# Substitutions in a nanobody designed against a DUF1330 protein

The target was a DUF1330 domain-containing protein from Actinomycetes.

Target sequence: MTGYAIAHLTDVRIGPEVLEYITRIESTFEPFGGRWVVHGQAHDVLEGELLGDLVIIGFPSADLAHEWYASPAYREILPLRTAHSRATTVVVAGVPEGYRAQQTADKLT

Starting nanobody, numbered sequentially rather than by an antibody scheme: EVQLVESGGGLVQTGDSLRLSCAASGSISDLYFVAWFRQAPGKQRELVARVMSGEPDYYADFAKVRFTISRDTAKQTVYLQMSSLRPEDTAVYYCAVGDEDTLYWGQGTQVTVSS

A model of the two together, with the target as the first chain:
């Protein structure tokens, strides 16, 4: 299980359109195997600064996360969020099974 | 790695049925995601139906009553049975399968539905 859609949202203005987005988004990602990992839960800042909200949706692969984001169903509701917030949104693949940090250290040398 | 070849498309009339086939070069019984997508001219690719491990089968609203996705693991083939076809179903149909890292795509088969 190796794909994540991650958003950092700031300046969210809650209103009818944002509420509609929230009620509709699950139906857009569930066909692609999307599941909530984090949906704006409070986060404790341990170092640095991070204002706003974090959203993480897990997918079986990064390719499926990309297909979701590009899907007509999601594109239909996307403006309901983007009109009322600032966001940085990324898709990232998780590490493969059996990954150890030494594998990265080896590549950097 | 899985290679996919779609077939069974063609020109048909409104109300007709077609069965699309997708031949796979590897086992499809162990794949967690098996699907049909379609792309009409000038439109974005959209999911038609999919089978996913541990989940009920999914169908887009336009497909729920009229289309059936299935697979035959003995033949390593994925099917899309389409009935009551409409001009709006005109598109290139793609099969897609997913292992843990990658979606693999066929080249597509054209379905054209005349009125």
């Amino acid at each position: 299980m190796t794909g994540y859609a991650i958003a950092h949202l700031t300046d969210v203005r809650i209103g009818p359109e944002v509420l509609e987005y929230i009620t509709r988004i699950e139906s857009t990602f569930e066909p692609f195997g999307g599941r909530w990992v984090v949906h704006g839960q409070a986060h404790d800042v341990l170092e640095g600064e991070l204002l706003g909200d974090l959203v993480i949706i897990g997918f079986p692969s990064a390719d499926l996360a990309h297909e979701w984001y590009a899907s007509p169903a999601y594109r239909e509701i996307l403006p309901l969020r983007t009109a009322h917030s600032r966001a940085t949104t990324v898709v990232v693949a998780g590490v493969p099974e059996g990954y150890r940090a030494q594998q990265t250290a080896d590549k950097l040398t | 790695e899985v290679q996919l070849v779609e077939s069974g498309g063609g020109l048909v009339q409104t109300g007709d049925s077609l069965r699309l086939s997708c031949a796979a070069s590897g086992s499809i019984s162990d794949l967690y995601f098996v699907a049909w997508f379609r792309q009409a001219p000038g439109k974005q690719r959209e999911l038609v139906a999919r089978v996913m491990s541990g989940e009920p089968d999914y169908y887009a609203d336009f497909a729920k009553v009229r289309f059936t996705i299935s697979r035959d693991t003995a033949k390593q083939t994925v099917y899309l049975q389409m009935s009551s076809l409409r001009p709006e179903d005109t598109a290139v149909y793609y099969c897609a399968v997913g292992d843990e890292d990658t979606l693999y795509w066929g080249q597509g088969t054209q379905v054209t539905v005349s009125s």

Every structure and binding outcome described here was predicted by computation, and none was measured.

(1) The substitution Y32D, in CDR1, was predicted to be neutral relative to the starting design, which remained the baseline. The tyrosine had rested against target P60, whereas the shorter aspartate made no lasting contact with the target. The ring's contact therefore seemed to contribute little.

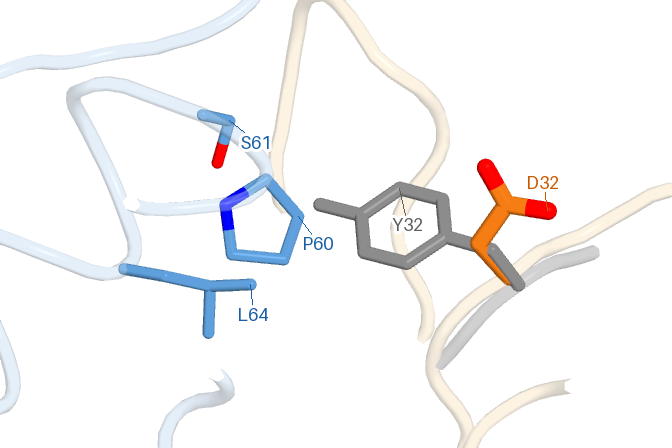
Y32D near target P60, S61 and L64, with the old side chain in gray, the new one in orange and target residues in blue. Here and below, any dashes link polar atoms that lie close in one sampled model; the text counts only contacts that most of the models share.

(2) L103F, in CDR3, scored far below the baseline. The leucine had lain against D63 and L64 in a target helix, and its backbone had formed a hydrogen bond to D63. With phenylalanine, no reliable binding mode emerged, perhaps because the larger, rigid ring could not fit so close to the helix.

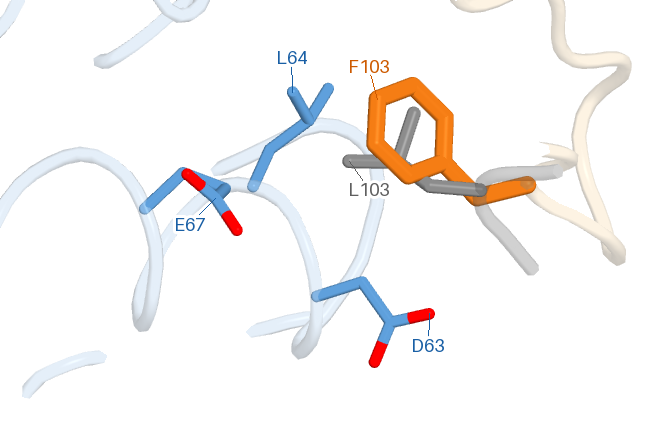
L103F overlaid on the baseline pose, beside target D63, L64 and E67.

(3) R50E, in CDR2, was computed to be strongly unfavorable. The arginine had contacted target P31 and hydrogen-bonded to the backbone of target E30 and P31. Glutamate cannot donate such bonds and would bring negative charge toward the carbonyl oxygens, which may explain why this variant could not be placed on the target with confidence.

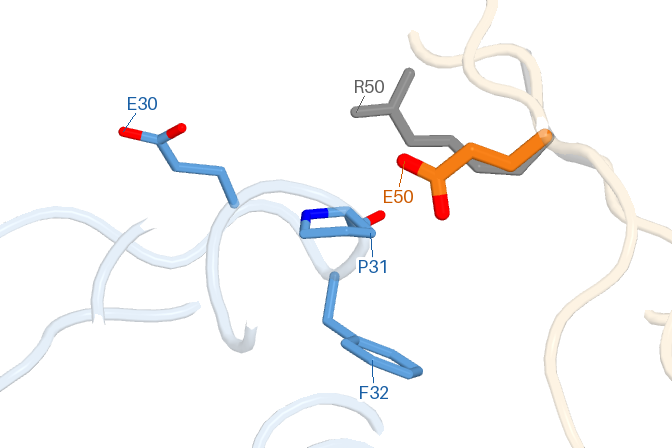
R50E overlaid on the baseline pose, with target E30, P31 and F32.

(4) The predicted effect of L103I was large and negative. The leucine's fit against target D63 and L64 gave way to an uncertain arrangement of the two proteins. Isoleucine matches leucine in size and is similarly hydrophobic, but it branches nearer the backbone, so shape appeared to matter at this position.

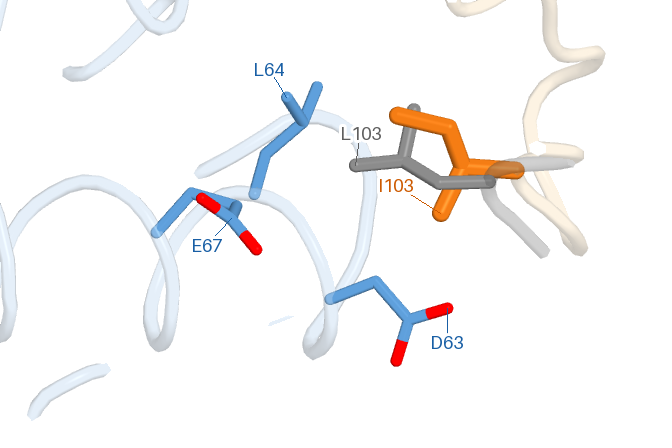
L103I superimposed on the baseline pose, next to target D63, L64 and E67.

(5) R50Y was predicted to be highly deleterious, and the modelled complex lost its defined geometry. Tyrosine could in principle cover target P31, but its single hydroxyl was probably a poor replacement for the guanidinium group, which has several donors to offer the backbone of target E30 and P31.

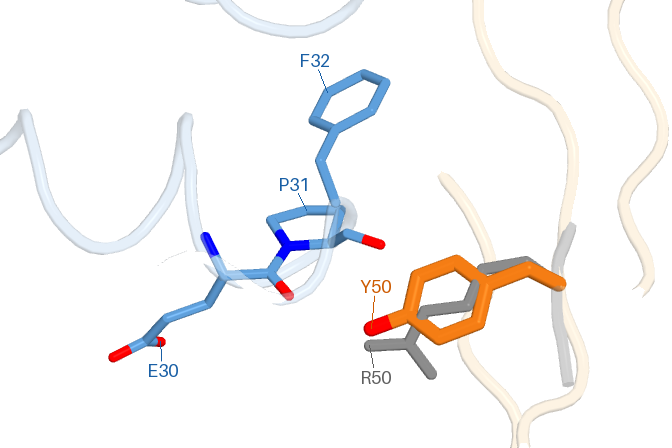
R50Y superimposed on the baseline pose, near target E30, P31 and F32.

(6) The CDR1 variant F33E scored far below the baseline. The phenylalanine had made a nonpolar contact with target L64, and without it the nanobody found no dependable position. A likely reason was the cost of removing water from a carboxylate to set it against a leucine.

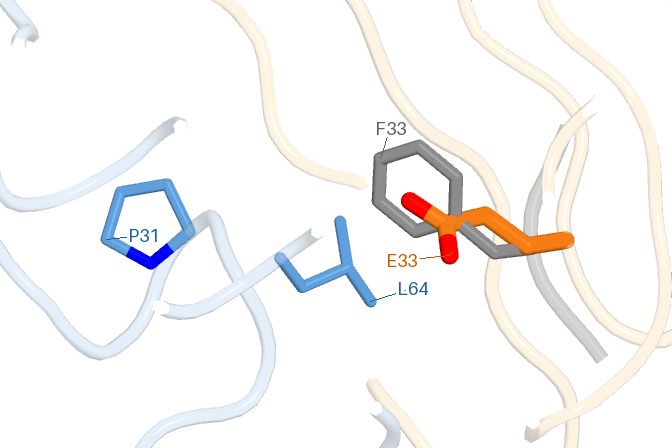
F33E placed on the baseline pose, with target P31 and L64.

(7) For Y58V, in CDR2, the predicted effect was strongly negative. The tyrosine had leaned on target P31, a common pairing because aromatic faces interact well with proline rings. Valine has neither that face nor the same reach, which could account for the poorly defined complex that resulted.

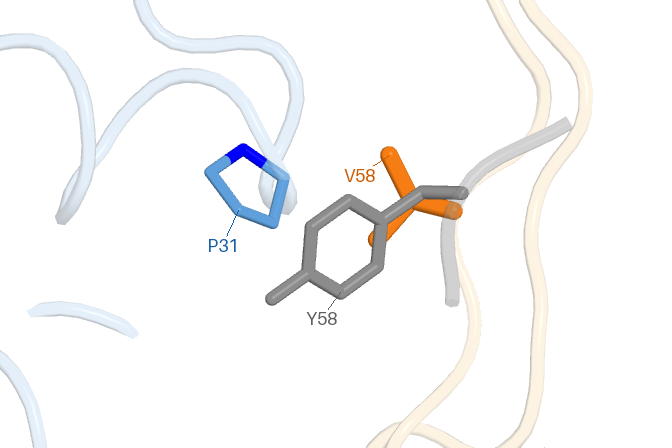
Y58V beside target P31.

(8) M52T, also in CDR2, was computed to be very unfavorable. The methionine had lain over target G33, where the absence of a side chain leaves the loop backbone accessible. The threonine variant had no trustworthy placement, possibly because a short, β-branched side chain could not cover that surface.

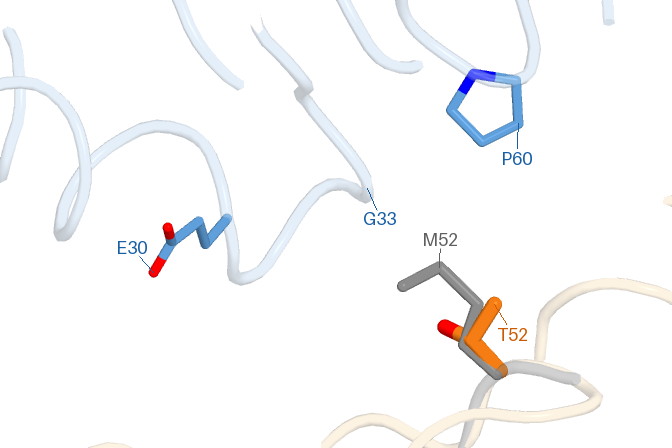
M52T overlaid on the baseline pose, with target E30, G33 and P60.

(9) D101R, in CDR3, was predicted to be severely deleterious and left the binding mode unresolved. The aspartate had only grazed target D63, and a positive charge near that acid might have been expected to help. The contacts did not explain this result.

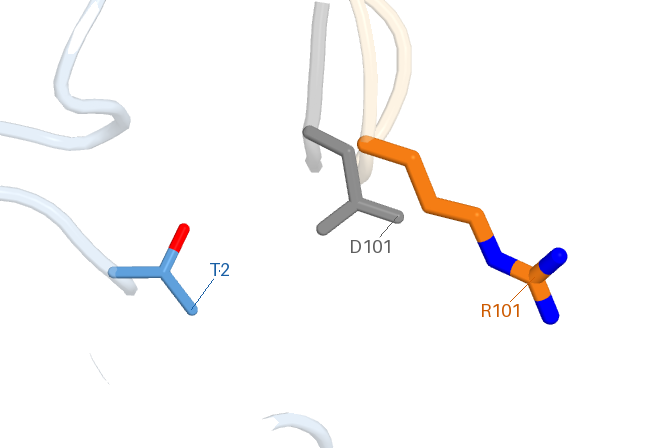
D101R placed on the baseline pose, near target T2.

(10) Y58R scored far below the baseline. Where tyrosine had met target P31, arginine supported no convincing arrangement. Since arginine has ample reach, length alone appeared insufficient, and a flexible, charged side chain was probably a poor substitute for the ring.

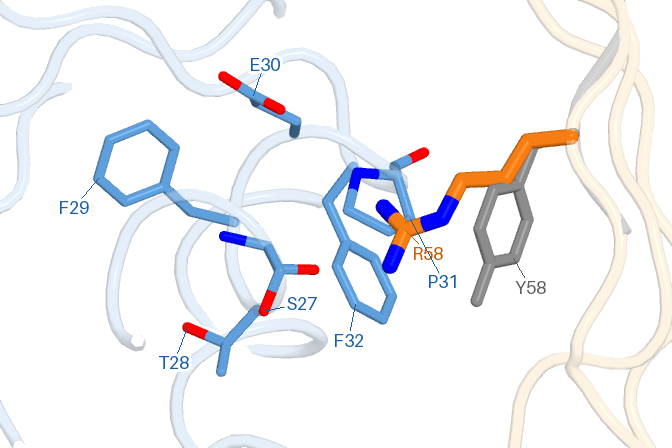
Y58R superimposed on the baseline pose, alongside target S27 through F32.

(11) R50V had a strongly negative predicted effect. Valine's side chain cannot reproduce the hydrogen bonds to the backbone of target E30 and P31, and the nanobody's position again became uncertain. Acidic, aromatic and small aliphatic replacements had all fared alike, suggesting a need for arginine's combination of length and hydrogen-bond donors.

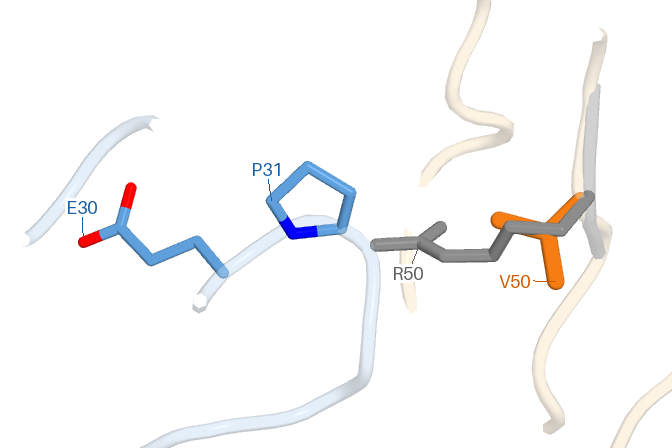
R50V overlaid on the baseline pose, beside target E30 and P31.

(12) Y58W was predicted to be beneficial, and this variant became the baseline. Tryptophan rested on target P31 just as tyrosine had, so the gain plausibly came from a broader ring covering the same proline. Together with the valine and arginine variants, this pointed to aromatic surface as the useful property at position 58.

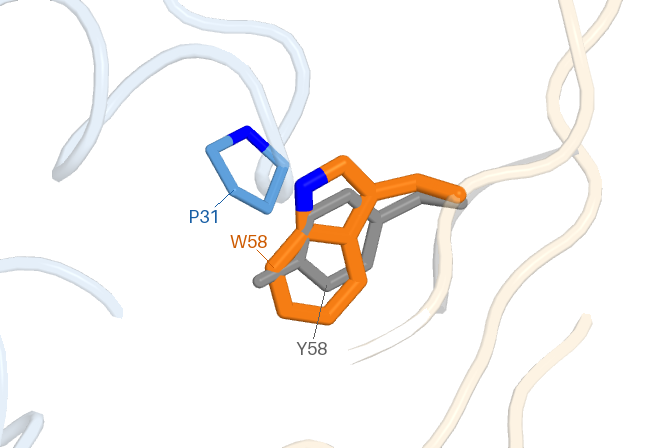
Y58W beside target P31.

(13) Y32E was predicted to be neutral against the new baseline and was not retained. Glutamate only brushed target P60, where tyrosine had made fuller contact. As with aspartate, trading this ring for an acid carried no evident cost, in sharp contrast to the neighboring nanobody residue F33.

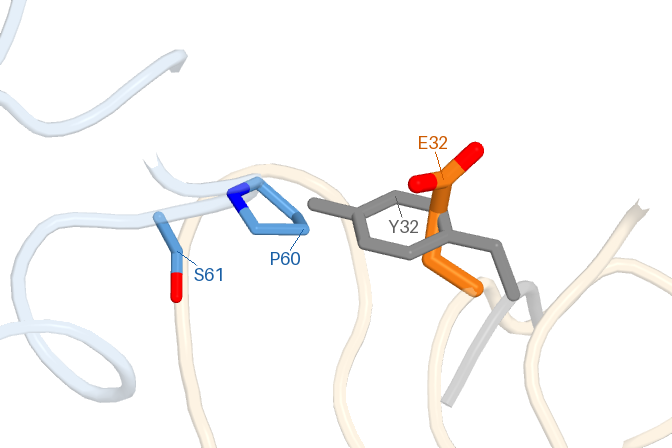
Y32E near target P60 and S61.

(14) L103K was computed to be highly unfavorable. Lysine might have paired with the acidic target residues D63 or E67, yet no well-defined complex formed in the prediction. The leucine's compact, nonpolar fit against target D63 and L64 seemed to matter more than any opportunity for charge pairing.

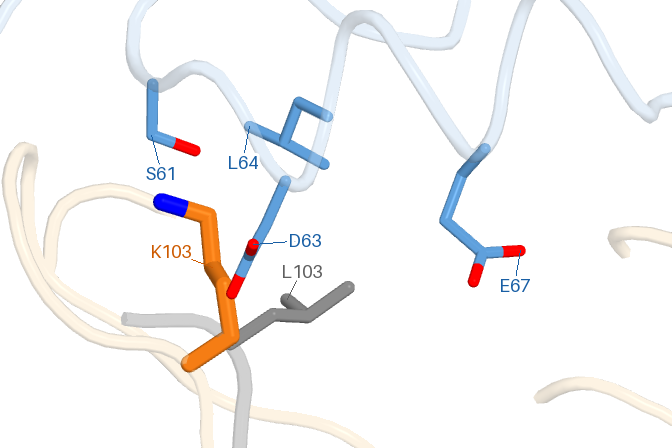
L103K placed on the baseline pose, with target S61, D63, L64 and E67.

(15) The CDR3 variant E100P scored below the baseline. In that baseline, E100 shared a backbone-to-backbone hydrogen bond with target M1 and sat near the like-charged target E97. Proline kept the bond and removed the charge, but the neighboring nanobody residue D101 lost its own hydrogen bond to the M1 backbone. Proline's restricted geometry may have strained the loop enough to outweigh any relief of repulsion.

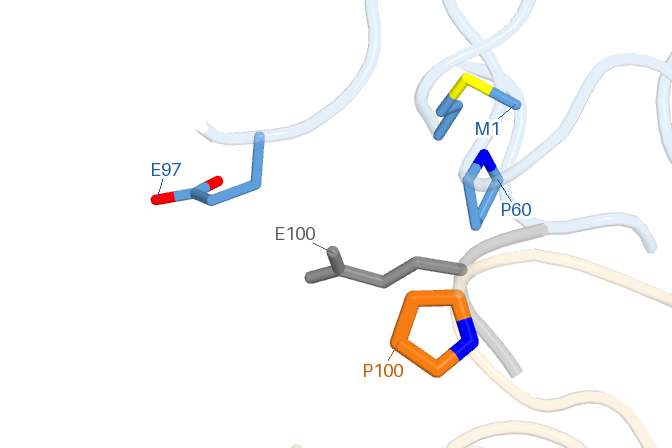
E100P with target M1, P60 and E97.

(16) The predicted effect of G98L, in CDR3, was positive, and it joined Y58W in the baseline. Glycine had made no persistent contact, whereas leucine settled against target P60, and nanobody F33 gained a contact with target F32. Meanwhile, nanobody E100 and D101 lost their hydrogen bonds to target M1, and E100 was no longer close to target E97. The added nonpolar contact, perhaps helped by reduced repulsion, apparently outweighed the lost bonds. Their loss here also suggested that the missing D101 bond was not the whole explanation for E100P.

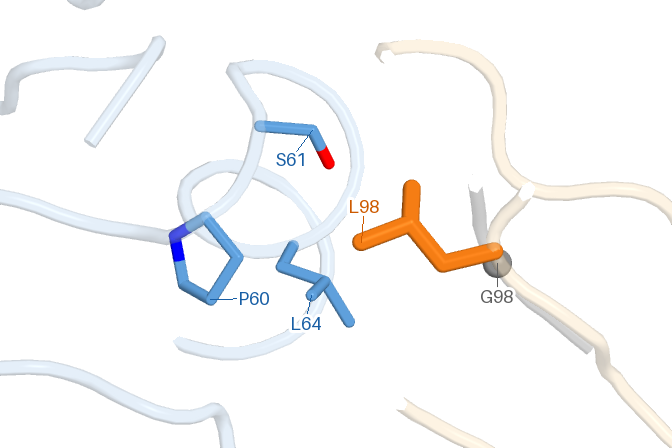
G98L near target P60, S61 and L64.

(17) E55W, in CDR2, was computed to be unfavorable. The glutamate had formed a salt bridge with R35 on a target strand. Tryptophan still lay against that arginine but offered no opposite charge, so the ion pair appeared to be worth more than added aromatic surface.

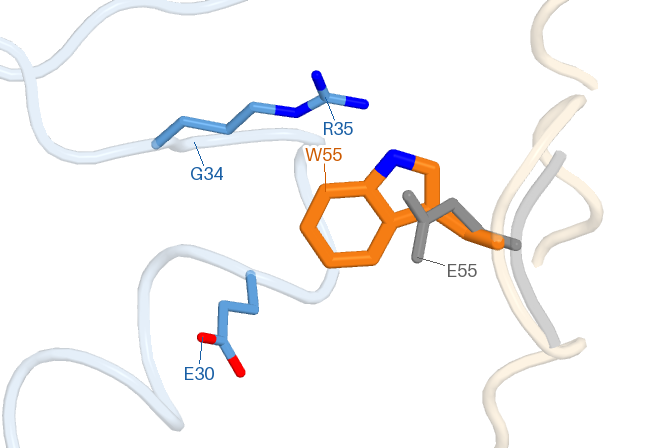
E55W with target E30, G34 and R35.

(18) M52L scored about level with the baseline and was not carried forward. Methionine's close contact with target G33 became glancing contacts with target G33 and R35. Set beside the threonine variant, this suggested that position 52 accepted some variation, provided the side chain remained nonpolar and reasonably long.

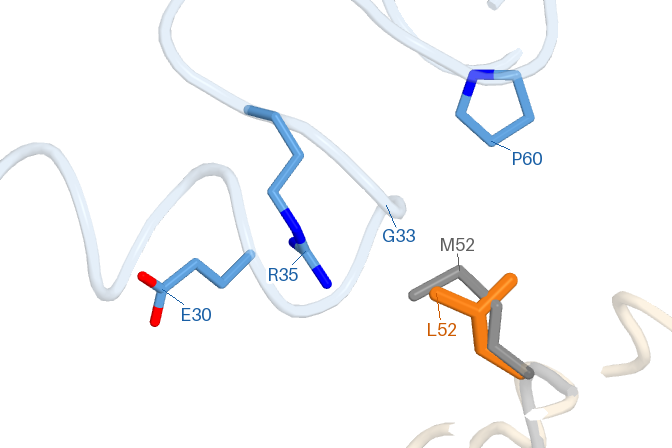
M52L with target E30, G33, R35 and P60.

The best design overall was Y58W/G98L. It scored far above the starting nanobody, and its interface was predicted with confidence.

Final sequence: EVQLVESGGGLVQTGDSLRLSCAASGSISDLYFVAWFRQAPGKQRELVARVMSGEPDWYADFAKVRFTISRDTAKQTVYLQMSSLRPEDTAVYYCAVLDEDTLYWGQGTQVTVSS

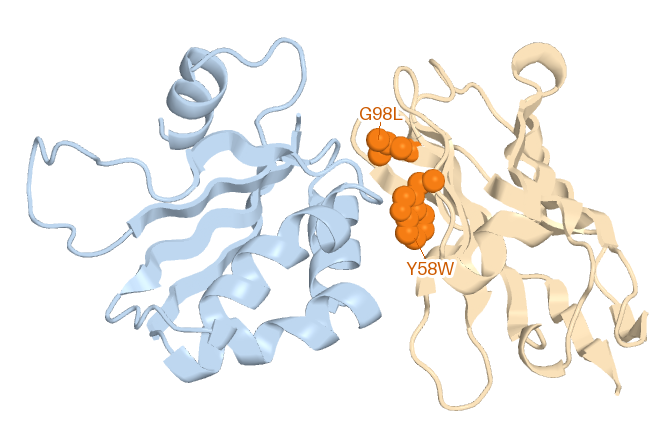
The final complex, with the target in pale blue, the nanobody in pale orange and the Y58W/G98L side chains as orange spheres.

The predictions favored a binder that covered the target's P31–G33 loop and the nearby surface around P60 and L64 with nonpolar side chains, supported by a few specific polar contacts. In CDR2, this meant arginine at 50 to bond with the backbone of target E30 and P31, and an aromatic ring at 58, preferably tryptophan, against target P31. Methionine or leucine suited position 52 near target G33, and glutamate at 55 paired with target R35. In the other loops, the predictions favored phenylalanine at 33 against target F32 and L64, leucine at 98 against target P60, and leucine at 103 against target D63 and L64.

The nanobody framework also took part in the modelled interface: F37 and L47 met target F32, E46 met target P72, and W105 lay against target E67, which formed a salt bridge with nanobody R45. These positions were not varied, so their preferences remained unknown.

Nanobody position 32 tolerated either acidic residue without benefit. The predictions weighed most heavily against replacing R50 or L103, even with a close relative such as isoleucine at 103, and against losing the ring at 58 or placing glutamate at 33, threonine at 52 or arginine at 101. Proline at 100 and tryptophan at 55 carried smaller penalties. Both predicted gains came from adding nonpolar surface against a target proline while leaving the central contacts intact.